# Substitutions in a Nanobody Against a Helix-Turn-Helix Protein

The target is a helix-turn-helix type 11 domain-containing protein from Thermoproteota.

Target sequence: MLNEKDTHKVDIEERLERLEILLEKVLERISRLERILALNNDETARIASQLVVALALPAIEALEAARRVVAVTSSLEDPVSRSIVEVLADCEPLSISEITRRLRKLRGHASRTTVRKRLQILEKRGIVANIGTTARPLYTLTICIREDGEQNYE

Starting nanobody, the first parent sequence, numbered like the target sequentially along its chain: QVQLQESGGGLVQAGGSLRVSCAASGRTSSLKAMAWFRQAPGKEREFLAAMFSGGATQYGDSVRGRFTISRDYAKNSVDLQLDGLRPEDTAVYYCAAMVRIRIVGSVEAYAYWGQGTQVTVSS

In silico complex, binder last:
């Protein structure tokens, strides 16, 4: 959702999306080649194709995480809130304690009380969602819920 | 496209322990979490525990501290260790798998279900 014009953030987001699409197309072509090579019993070329895919998958995951960060943080001025989004960017649901622990690694310090208060604000704004219970919350980015189970993203 | 098979159920005396296992097969790379539920006769399915693909865990309040969810990578299974069993823990225990991240305790969050394994706790 874009209420203020931030053409720099939108431009970076578009560039990341184009890279992601291109890399996915490359992986699909490599997968087709792997099937063809398997049919022709070319074991060396088949193994090489599998290794290229294995190396490219982490890059795709990193680009997806970076795109989520850019899309979400364009409206956030608070550095702690931005860091929380970064910690959640890979769509792994996390408890408050785990978010706090990862923030300490990222920022050098973090308090559970501050993290809890920021998560409540982010949840009210629709940026994060609690998919656990009220007593034992487990947070993920709202964009991660929409991405799971749907291929295309705007 | 994903099949879930529970094992390890049986009869145990109160205070005892039991380990139930869930093996997943098929297109398991799409799974976001695996979870355990139970259903006692005449009751609704109750959330017990879940493990997300990244390792995060969640437990139902009634079993917290007694049940432990873990992943056995050698068997490609998600296991639930049941300790301190009571007669009220008697139920069919179900394995379930989540494809889309949803609220962890909701039955509706899980697209695939096993057939269940019976756990019976005698006094």
């Amino acid at each position: 959702m874009l209420n203020e014009k931030d053409t720099h953030k939108v431009d970076i987001e578009e560039r990341l999306e184009r890279l992601e699409i291109l890399l996915e197309k490359v992986l699909e072509r490599i997968s087709r080649l792997e099937r063809i090579l398997a049919l022709n019993n070319d074991e060396t070329a088949r193994i090489a194709s599998q290794l290229v895919v294995a190396l490219a998958l982490p890059a795709i995951e990193a680009l997806e995480a970076a795109r989520r960060v850019v899309a979400v943080t364009s409206s956030l001025e608070d550095p702690v809130s931005r860091s929380i989004v970064e910690v959640l960017a890979d769509c792994e649901p996390l408890s408050i304690s785990e978010i706090t622990r990862r923030l300490r690694k990222l920022r050098g310090h973090a308090s559970r009380t501050t993290v809890r208060k920021r998560l409540q604000i982010l949840e009210k704004r629709g940026i994060v969602a609690n998919i656990g219970t009220t007593a034992r919350p487990l947070y993920t980015l709202t964009i991660c819920i929409r991405e799971d189970g749907e291929q295309n993203y705007e | 496209q994903v099949q879930l098979q529970e094992s390890g159920g049986g009869l145990v005396q109160a205070g005892g322990s039991l380990r139930v296992s869930c093996a997943a097969s098929g297109r398991t790379s799409s799974l976001k979490a695996m979870a355990w539920f139970r259903q006692a006769p005449g009751k609704e399915r109750e959330f017990l525990a879940a493990m997300f693909s990244g390792g995060a865990t969640q437990y139902g309040d009634s079993v917290r501290g007694r049940f432990t969810i873990s992943r056995d990578y050698a068997k490609n299974s998600v296991d639930l260790q049941l300790d301190g069993l009571r007669p009220e823990d008697t139920a069919v225990y179900y394995c379930a798998a989540m494809v889309r991240i949803r609220i962890v305790g909701s039955v509706e969050a899980y697209a695939y279900w096993g057939q269940g394994t019976q756990v019976t706790v005698s006094s």

Every structure below is modelled, and every outcome is a computed judgement of the interface rather than a measured affinity.

## Leucine in place of Ile101

The first mutant carries leucine in place of Ile101, in the third CDR loop of the nanobody. In the parent sequence, Ile101 lies against the target's Pro93 and Ile131, two nonpolar loop residues.

This mutant is expected to be a much stronger binder than the parent sequence, so Leu101 is carried forward. The new side chain meets the same two target residues, Pro93 and Ile131. Isoleucine and leucine are equally greasy and nearly equal in size, so the listed contacts do not explain why the predicted gain is so large.

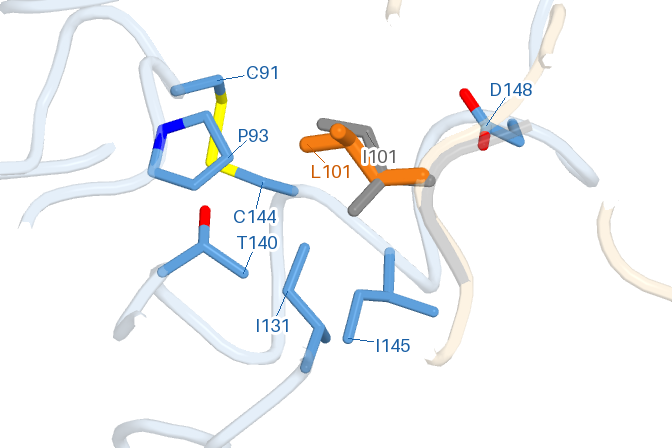
Close-up of leucine in place of Ile101, with the old side chain in gray, the new one in orange and the target's residues, among them Pro93, Ile131 and Thr140, in blue. Dashes in these pictures mark polar contacts in a single prediction; a bond that most other predictions lack is treated as absent in the text.

## Threonine in place of Ala56

The next mutant keeps Leu101 and puts threonine in place of Ala56, in the second CDR loop. Ala56 offers only a methyl group, which rests against the target's Leu138.

Computed binding goes up by a large margin, and Thr56 joins Leu101 in the parent sequence. Thr56 still touches the target's Leu138, and now also lies against the target's Glu92. It hydrogen-bonds to Glu92 through both its backbone and its side chain, and its side chain bonds to the backbone of the target's Pro93. The neighboring Gly55 gains a backbone hydrogen bond to Glu92 as well. In the third CDR loop, contact with the target's Ile131 passes from Leu101 to Ile103. The likely reason for the gain is that threonine adds a hydroxyl group, which alanine lacks, beside a polar, acidic residue.

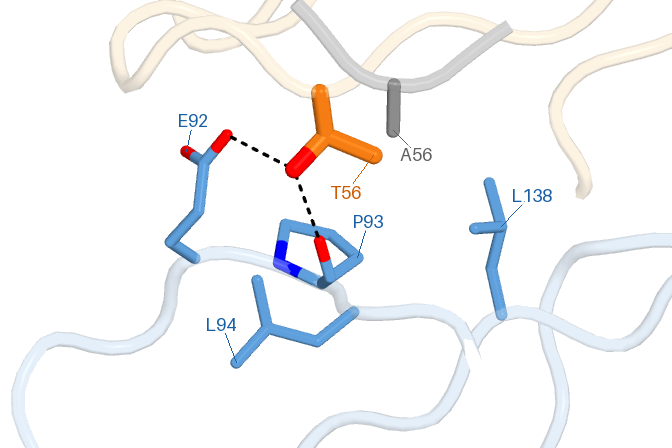
Close-up of threonine in place of Ala56, with the target's Glu92, Pro93, Leu94 and Leu138.

## Serine in place of Gly54

Here serine replaces Gly54, two positions before Thr56 in the second CDR loop. Gly54 has no side chain to offer, but its backbone hydrogen-bonds to the target's Glu92.

The substitution is predicted to diminish binding severely, and the parent sequence stays as it was. Ser54 does reach the target's Glu92, with a side-chain hydrogen bond and direct contact. Yet Gly55 loses its backbone bond to Glu92, and Thr56 loses both its backbone and its side-chain bonds to that residue. Elsewhere, Gln58 picks up a hydrogen bond to the backbone of the target's Thr133, and Val104 comes to touch Gly132. It seems that one new polar contact is a poor exchange for the several it displaces.

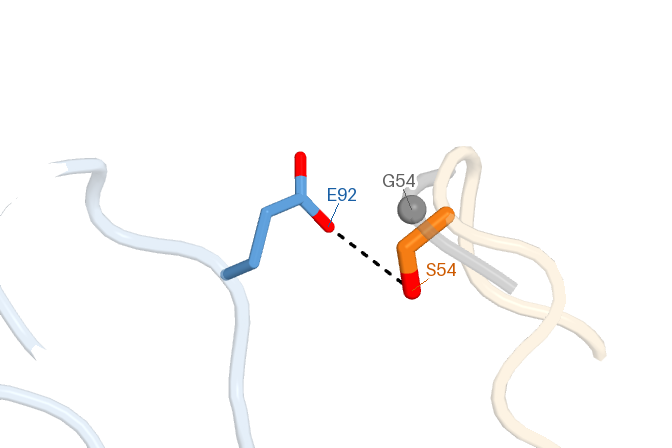
Close-up of serine in place of Gly54, with the target's Glu92.

## Tyrosine in place of Gly54

The same glycine is now exchanged for tyrosine, a far larger residue. As before, what is at stake is the backbone hydrogen bond from Gly54 to the target's Glu92.

The tyrosine mutant is expected to be a weaker binder, though its predicted loss is milder than serine's, and Gly54 is retained. The backbone bond to Glu92 survives, and the new ring lies against the target's Asp90 and Glu92. More contact therefore does not mean a better prediction. A plausible reason is that a bulky aromatic ring gains little from two acidic neighbors.

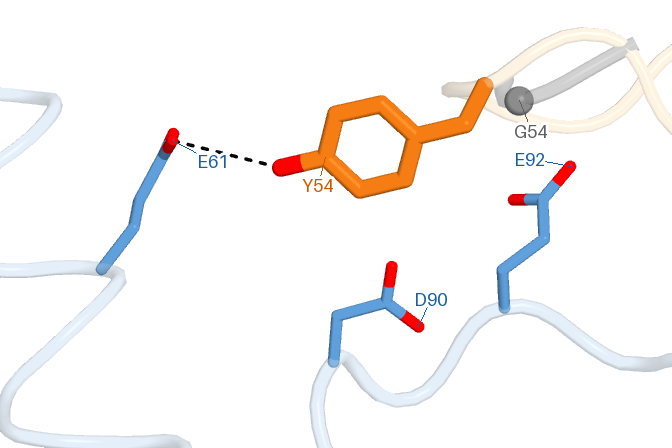
Close-up of tyrosine in place of Gly54, with the target's Glu61, Asp90 and Glu92.

## Proline in place of Gln58

This mutant has proline in place of Gln58, near the end of the second CDR loop. The side chain of Gln58 hydrogen-bonds to the backbone of the target's Arg136 and rests against Leu138.

Computed binding hardly moves, and the parent sequence is unchanged. Pro58 keeps the contact with the target's Leu138 but has no side-chain group that could replace the hydrogen bond to Arg136. Phe52 of the binder also loses its touch on Leu138. Since the prediction holds level all the same, the glutamine's hydrogen bond probably contributes little here.

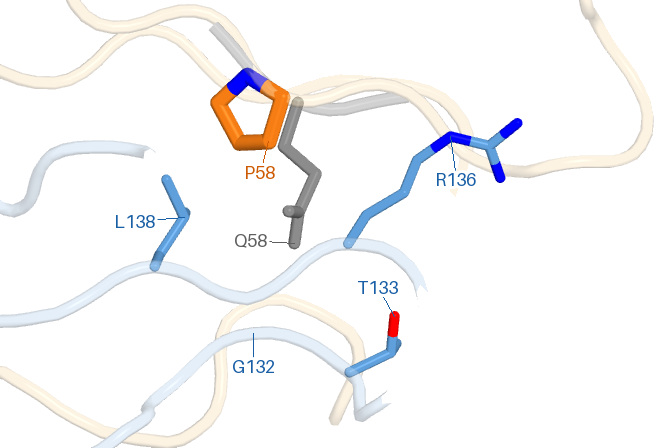
Close-up of proline in place of Gln58, with the target's Gly132, Thr133, Arg136 and Leu138.

## Leucine in place of Ile103

Attention returns to the third CDR loop, where leucine takes the place of Ile103. In the parent sequence this isoleucine lies against the target's Ile131, one nonpolar side chain meeting another.

The swap is expected neither to help nor to hurt, and Ile103 stays. Leu103 makes the same contact with the target's Ile131. The two side chains match in polarity and nearly in size, which probably accounts for the level result. The same kind of exchange at position 101 came with a large predicted gain, so a conservative change cannot be assumed to be neutral everywhere.

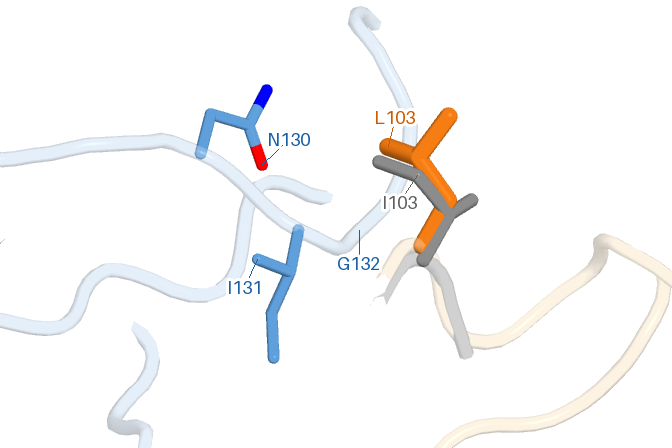
Close-up of leucine in place of Ile103, with the target's Asn130, Ile131 and Gly132.

## Lysine in place of Thr56

Thr56 is replaced by lysine in this mutant. Thr56 holds the target's Glu92 with backbone and side-chain hydrogen bonds, bonds to the backbone of Pro93, and touches Leu138.

The lysine mutant is predicted to be a much weaker binder, so Thr56 remains. Lys56 forms salt bridges with the target's Glu92 and Glu98 and touches Pro93, Leu94 and Glu98. In return, every hydrogen bond made by Thr56 disappears, along with the backbone bonds from Gly54 and Gly55 to Glu92 and the contact between Ile103 and the target's Ile131. Gln58 and Val104 gain minor contacts with the target's Thr133 and Gly132. Opposite charge alone apparently does not make up for losing a small side chain that fits among these bonds.

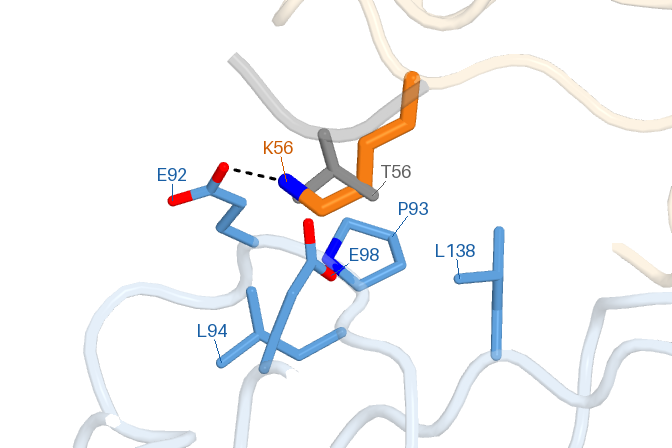
Close-up of lysine in place of Thr56, with the target's Glu92, Pro93, Leu94, Glu98 and Leu138.

## Serine in place of Gly55

Serine now stands in for Gly55, between Gly54 and Thr56 in the second CDR loop. The contribution of Gly55 is a backbone hydrogen bond to the target's Glu92.

No real change in binding is predicted, and the glycine is kept. Ser55 makes the same backbone bond to the target's Glu92, and its side chain adds no listed contact. A small, polar side chain is probably easy to accommodate beside an acidic residue.

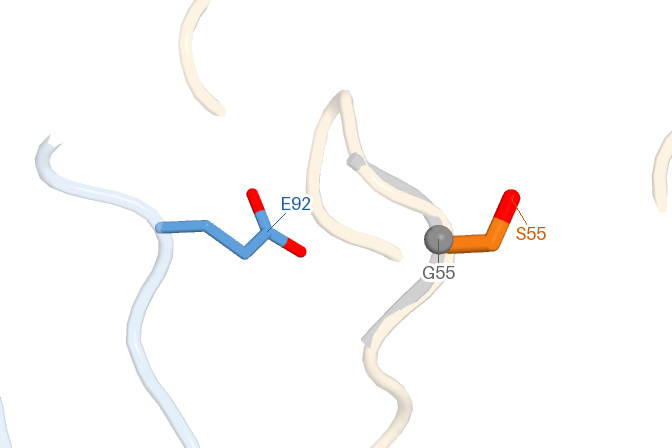
Close-up of serine in place of Gly55, with the target's Glu92.

## Histidine in place of Ser53

In this mutant histidine replaces Ser53, also in the second CDR loop. Ser53 sits at the margin of the interface, where it only grazes the target's Glu92.

The histidine mutant is expected to bind about as well as the parent sequence, which is left alone. His53 comes no closer to the target's Glu92 than serine did. With so little contact before or after, there is little for the larger ring to improve or spoil.

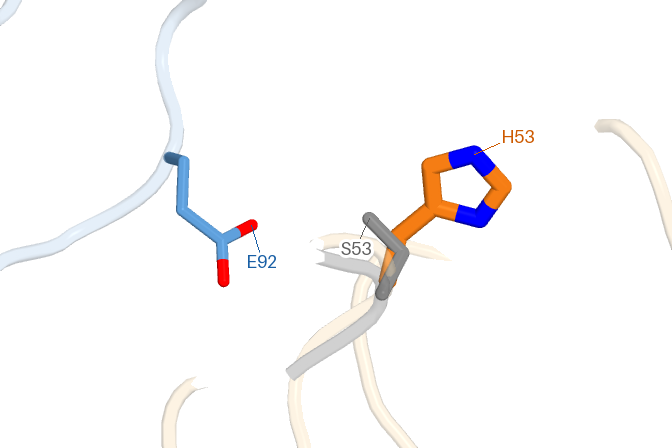
Close-up of histidine in place of Ser53, with the target's Glu92.

## Valine in place of Leu101

Position 101 is tested again, this time with valine in place of the leucine adopted earlier. In the present parent sequence, Leu101 lies against the target's Pro93.

Computed binding stays essentially level, and Leu101 is retained. Val101 exchanges the contact with Pro93 for contacts with the target's Ile131 and Thr140. Nearby, Arg102 gains a hydrogen bond to the backbone of the target's Ile145, while Phe52 loses its contact with Leu138. Valine is smaller than leucine but just as nonpolar, which may be why it is tolerated.

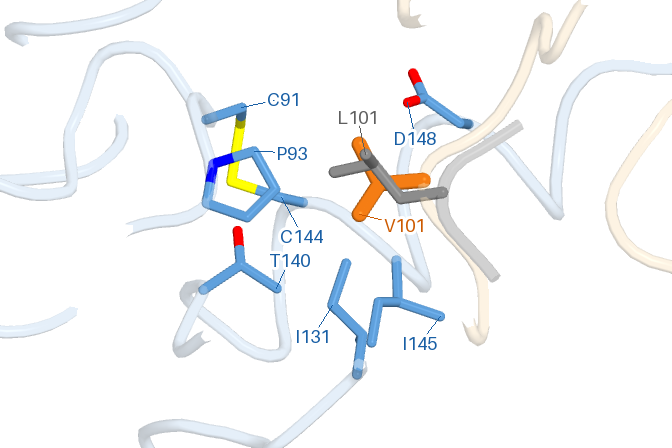
Close-up of valine in place of Leu101, with the target's Pro93, Ile131, Thr140 and Ile145 among the residues drawn.

## Glycine in place of Arg102

Glycine replaces Arg102 in the third CDR loop, removing a long, charged side chain altogether. In the parent sequence, Arg102 has only marginal contact with the target's Ile131 and Ile145.

The change is predicted to leave binding much as it was, and the arginine stays. Gly102 is still near the target's Ile131 but no longer reaches Ile145. Both of those residues are nonpolar and offer no partner for arginine's charge, so its removal probably costs little.

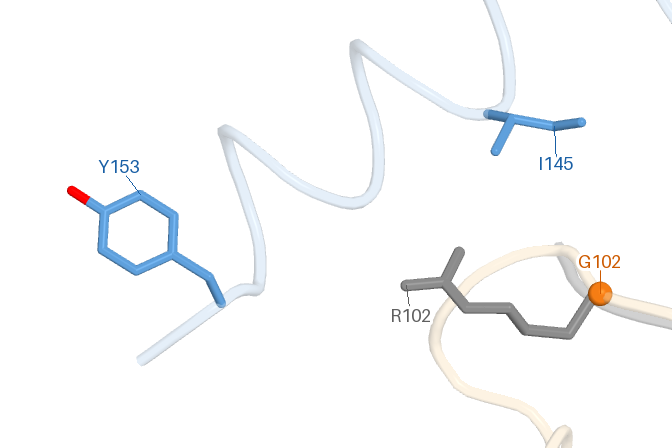
Close-up of glycine in place of Arg102, with the target's Ile145 and Tyr153.

## Arginine in place of Ser53

Ser53 is now exchanged for arginine, which is long and positively charged. The starting point is the same slight contact between Ser53 and the target's acidic Glu92.

This mutant, too, is expected to be neither stronger nor weaker to any meaningful degree, and Ser53 remains. Arg53 approaches the target's Glu61 as well as Glu92, but only loosely, and no salt bridge is seen with either. Opposite charges that do not meet closely are likely to add little.

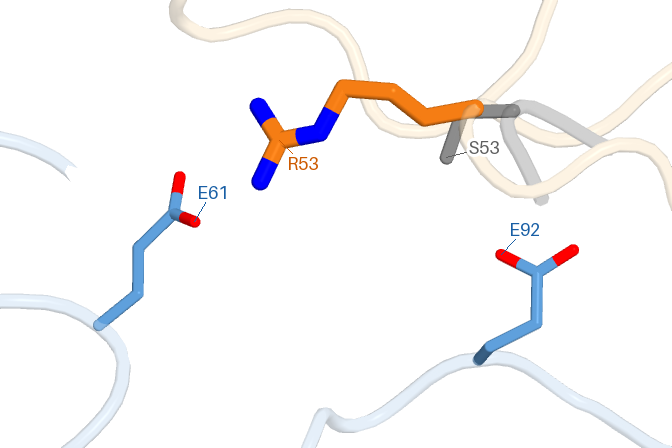
Close-up of arginine in place of Ser53, with the target's Glu61 and Glu92.

## Leucine in place of Phe52

Here leucine replaces Phe52, in the second CDR loop. The phenylalanine ring touches three nonpolar target residues, Pro93, Ile131 and Leu138.

The substitution is expected to hurt badly, and Phe52 is kept. Leu52 retains only the contact with the target's Pro93; those with Ile131 and Leu138 are gone, although Val104 now touches Ile131. Losing Leu138 alone is unlikely to be the cause, because Phe52 also lost it in the proline mutant at position 58 and the valine mutant at position 101, both predicted level. More probably, leucine is too small to replace the broad aromatic surface.

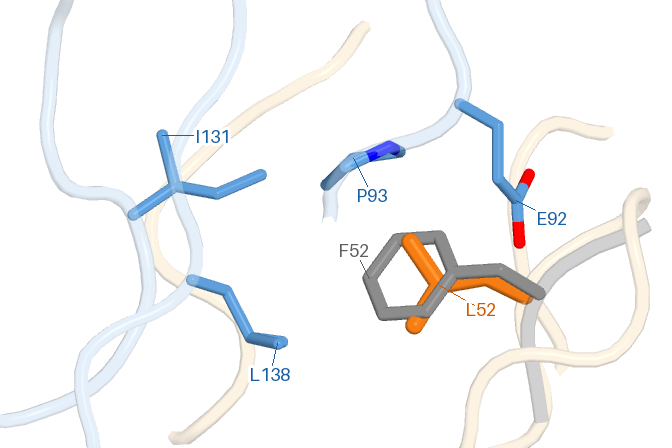
Close-up of leucine in place of Phe52, with the target's Glu92, Pro93, Ile131 and Leu138.

## Leucine in place of Thr56

Leucine replaces Thr56 in this mutant, trading a hydroxyl-bearing side chain for a purely nonpolar one. The old residue's hydrogen bonds to the target's Glu92 and Pro93, and its contact with Leu138, are all in play.

Binding is predicted to fall sharply, and Thr56 holds its place. The model does not settle on a reliable arrangement for this mutant, so there are no new contacts to interpret. What can be said is that leucine's side chain cannot form hydrogen bonds, which may contribute to the loss.

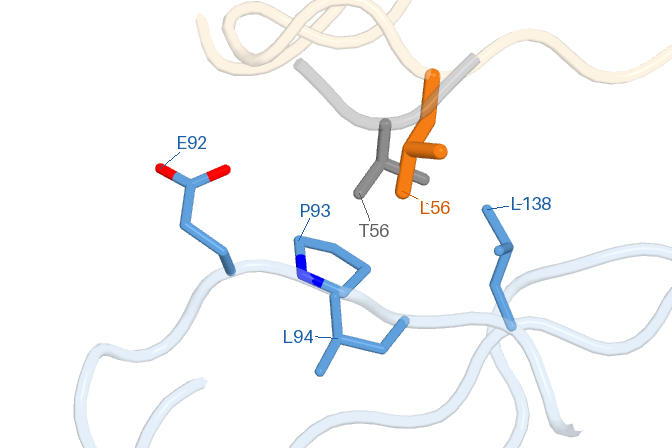
Close-up of leucine in place of Thr56, with the target's Glu92, Pro93, Leu94 and Leu138.

## Valine in place of Ile103

Valine, one carbon shorter, takes the place of Ile103. The contact in question is again the one with the target's Ile131.

The valine mutant is predicted to match the parent sequence, which does not change. Val103 still lies against the target's Ile131. Like the leucine tried here before, it is a nonpolar side chain of similar size, and that seems to be enough.

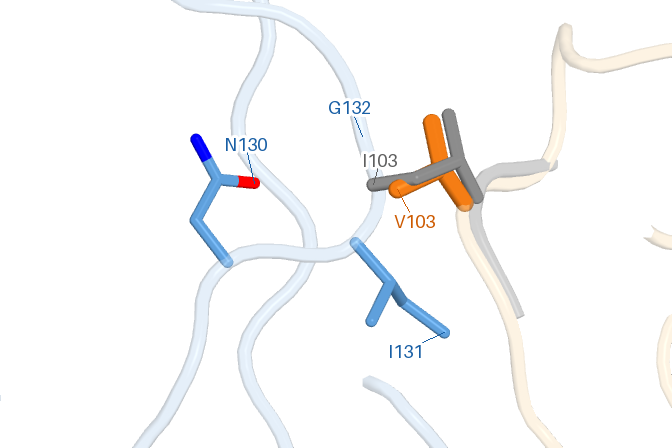
Close-up of valine in place of Ile103, with the target's Asn130, Ile131 and Gly132.

## Serine in place of Arg102

Serine replaces Arg102, giving a short, uncharged side chain where glycine was tried earlier. Arg102 itself only skirts the target's Ile131 and Ile145.

Once more, no appreciable shift in binding is predicted, and Arg102 stays. Ser102 remains close to the target's Ile131 and loses its reach to Ile145, just as glycine did. Neither arginine's length nor its charge appears to matter much at this spot.

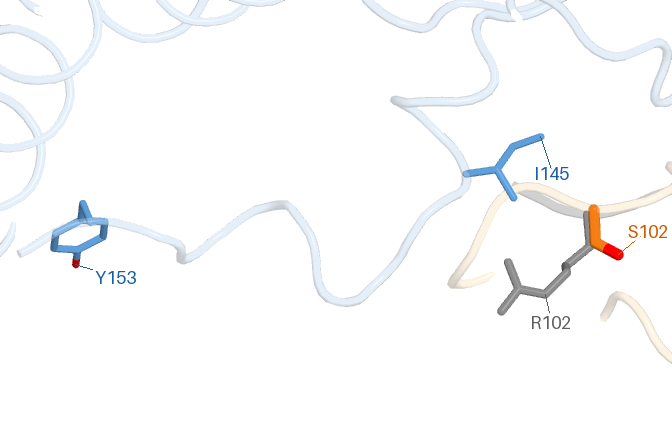
Close-up of serine in place of Arg102, with the target's Ile145 and Tyr153.

## Valine in place of Gly55

In this mutant valine replaces Gly55, the residue whose backbone hydrogen-bonds to the target's Glu92.

Computed binding goes down, plainly though not drastically, and the parent sequence keeps its glycine. Val55 preserves the backbone bond to the target's Glu92, and Leu101 even gains a contact with Thr140, so the listed contacts do not account for the loss. One possibility is that a bulkier, nonpolar side chain is poorly suited to a place beside an acidic residue, where small, polar serine was tolerated.

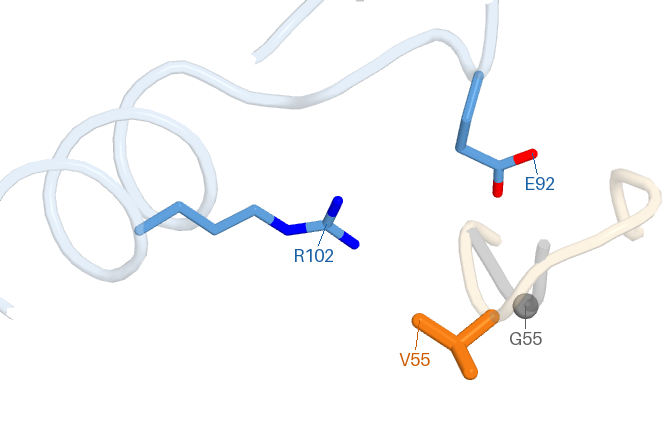
Close-up of valine in place of Gly55, with the target's Glu92 and Arg102.

## The final design

The best design overall is the parent sequence that carries Leu101 and Thr56. It is predicted to be a much stronger binder than the starting nanobody, and each of its two substitutions brought a large predicted gain when introduced.

Final sequence: QVQLQESGGGLVQAGGSLRVSCAASGRTSSLKAMAWFRQAPGKEREFLAAMFSGGTTQYGDSVRGRFTISRDYAKNSVDLQLDGLRPEDTAVYYCAAMVRLRIVGSVEAYAYWGQGTQVTVSS

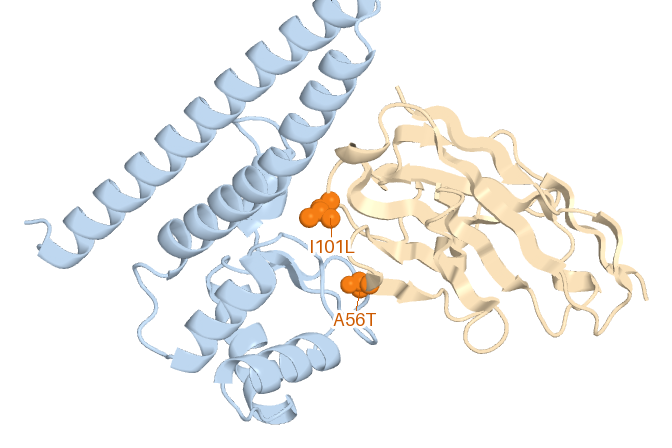
The whole final complex, with the target in pale blue, the binder in pale orange and the side chains that differ from the start as orange spheres.

## What this target wants from a binder

The predictions favor a binder that meets two neighboring features of the target: a nonpolar patch formed by Pro93, Ile131 and Leu138, and the acidic Glu92 beside it.

For the patch, position 52 calls for a large aromatic side chain. Phe52 touches all three residues, and leucine there is predicted to be far worse. Position 103 needs only a medium-sized nonpolar side chain against the target's Ile131, since isoleucine, leucine and valine are predicted to perform alike. Position 101 also suits a nonpolar side chain. Leucine was strongly favored over isoleucine while Ala56 was still present, and valine matched leucine once Thr56 was in place. Because those comparisons were made in different parent sequences, they do not give a firm ranking of all three.

For Glu92, position 56 is the most demanding. Threonine, small and able to hydrogen-bond, is strongly favored over alanine, lysine and leucine, so neither small size, nor charge, nor greasiness is enough by itself. Position 54 is best left as glycine, as both serine and tyrosine are predicted to weaken binding. Position 55 accepts glycine or serine, but valine is disfavored.

Other positions leave more freedom. Ser53 and Arg102 lie at the margin, and the replacements tried there are predicted to change little. Gln58 can become proline without a predicted penalty, despite losing a hydrogen bond. In the final model, Lys32 forms a salt bridge with the target's Asp148, Arg100 also touches Asp148, and the backbone of Val104 bonds to that of Ile131. None of these three was varied, so their importance is untested. Arg64 sits close to the target's Arg136, a pairing of like charges that could be worth relieving, though this too is untested.

What the predictions advise against is trading the hydrogen bonds around Glu92 for a single new attraction, whether a salt bridge or an extra polar contact. They also caution against counting contacts as proof of improvement: tyrosine at position 54 added some and was still predicted to be worse, while leucine at position 101 added none when it brought its large predicted gain.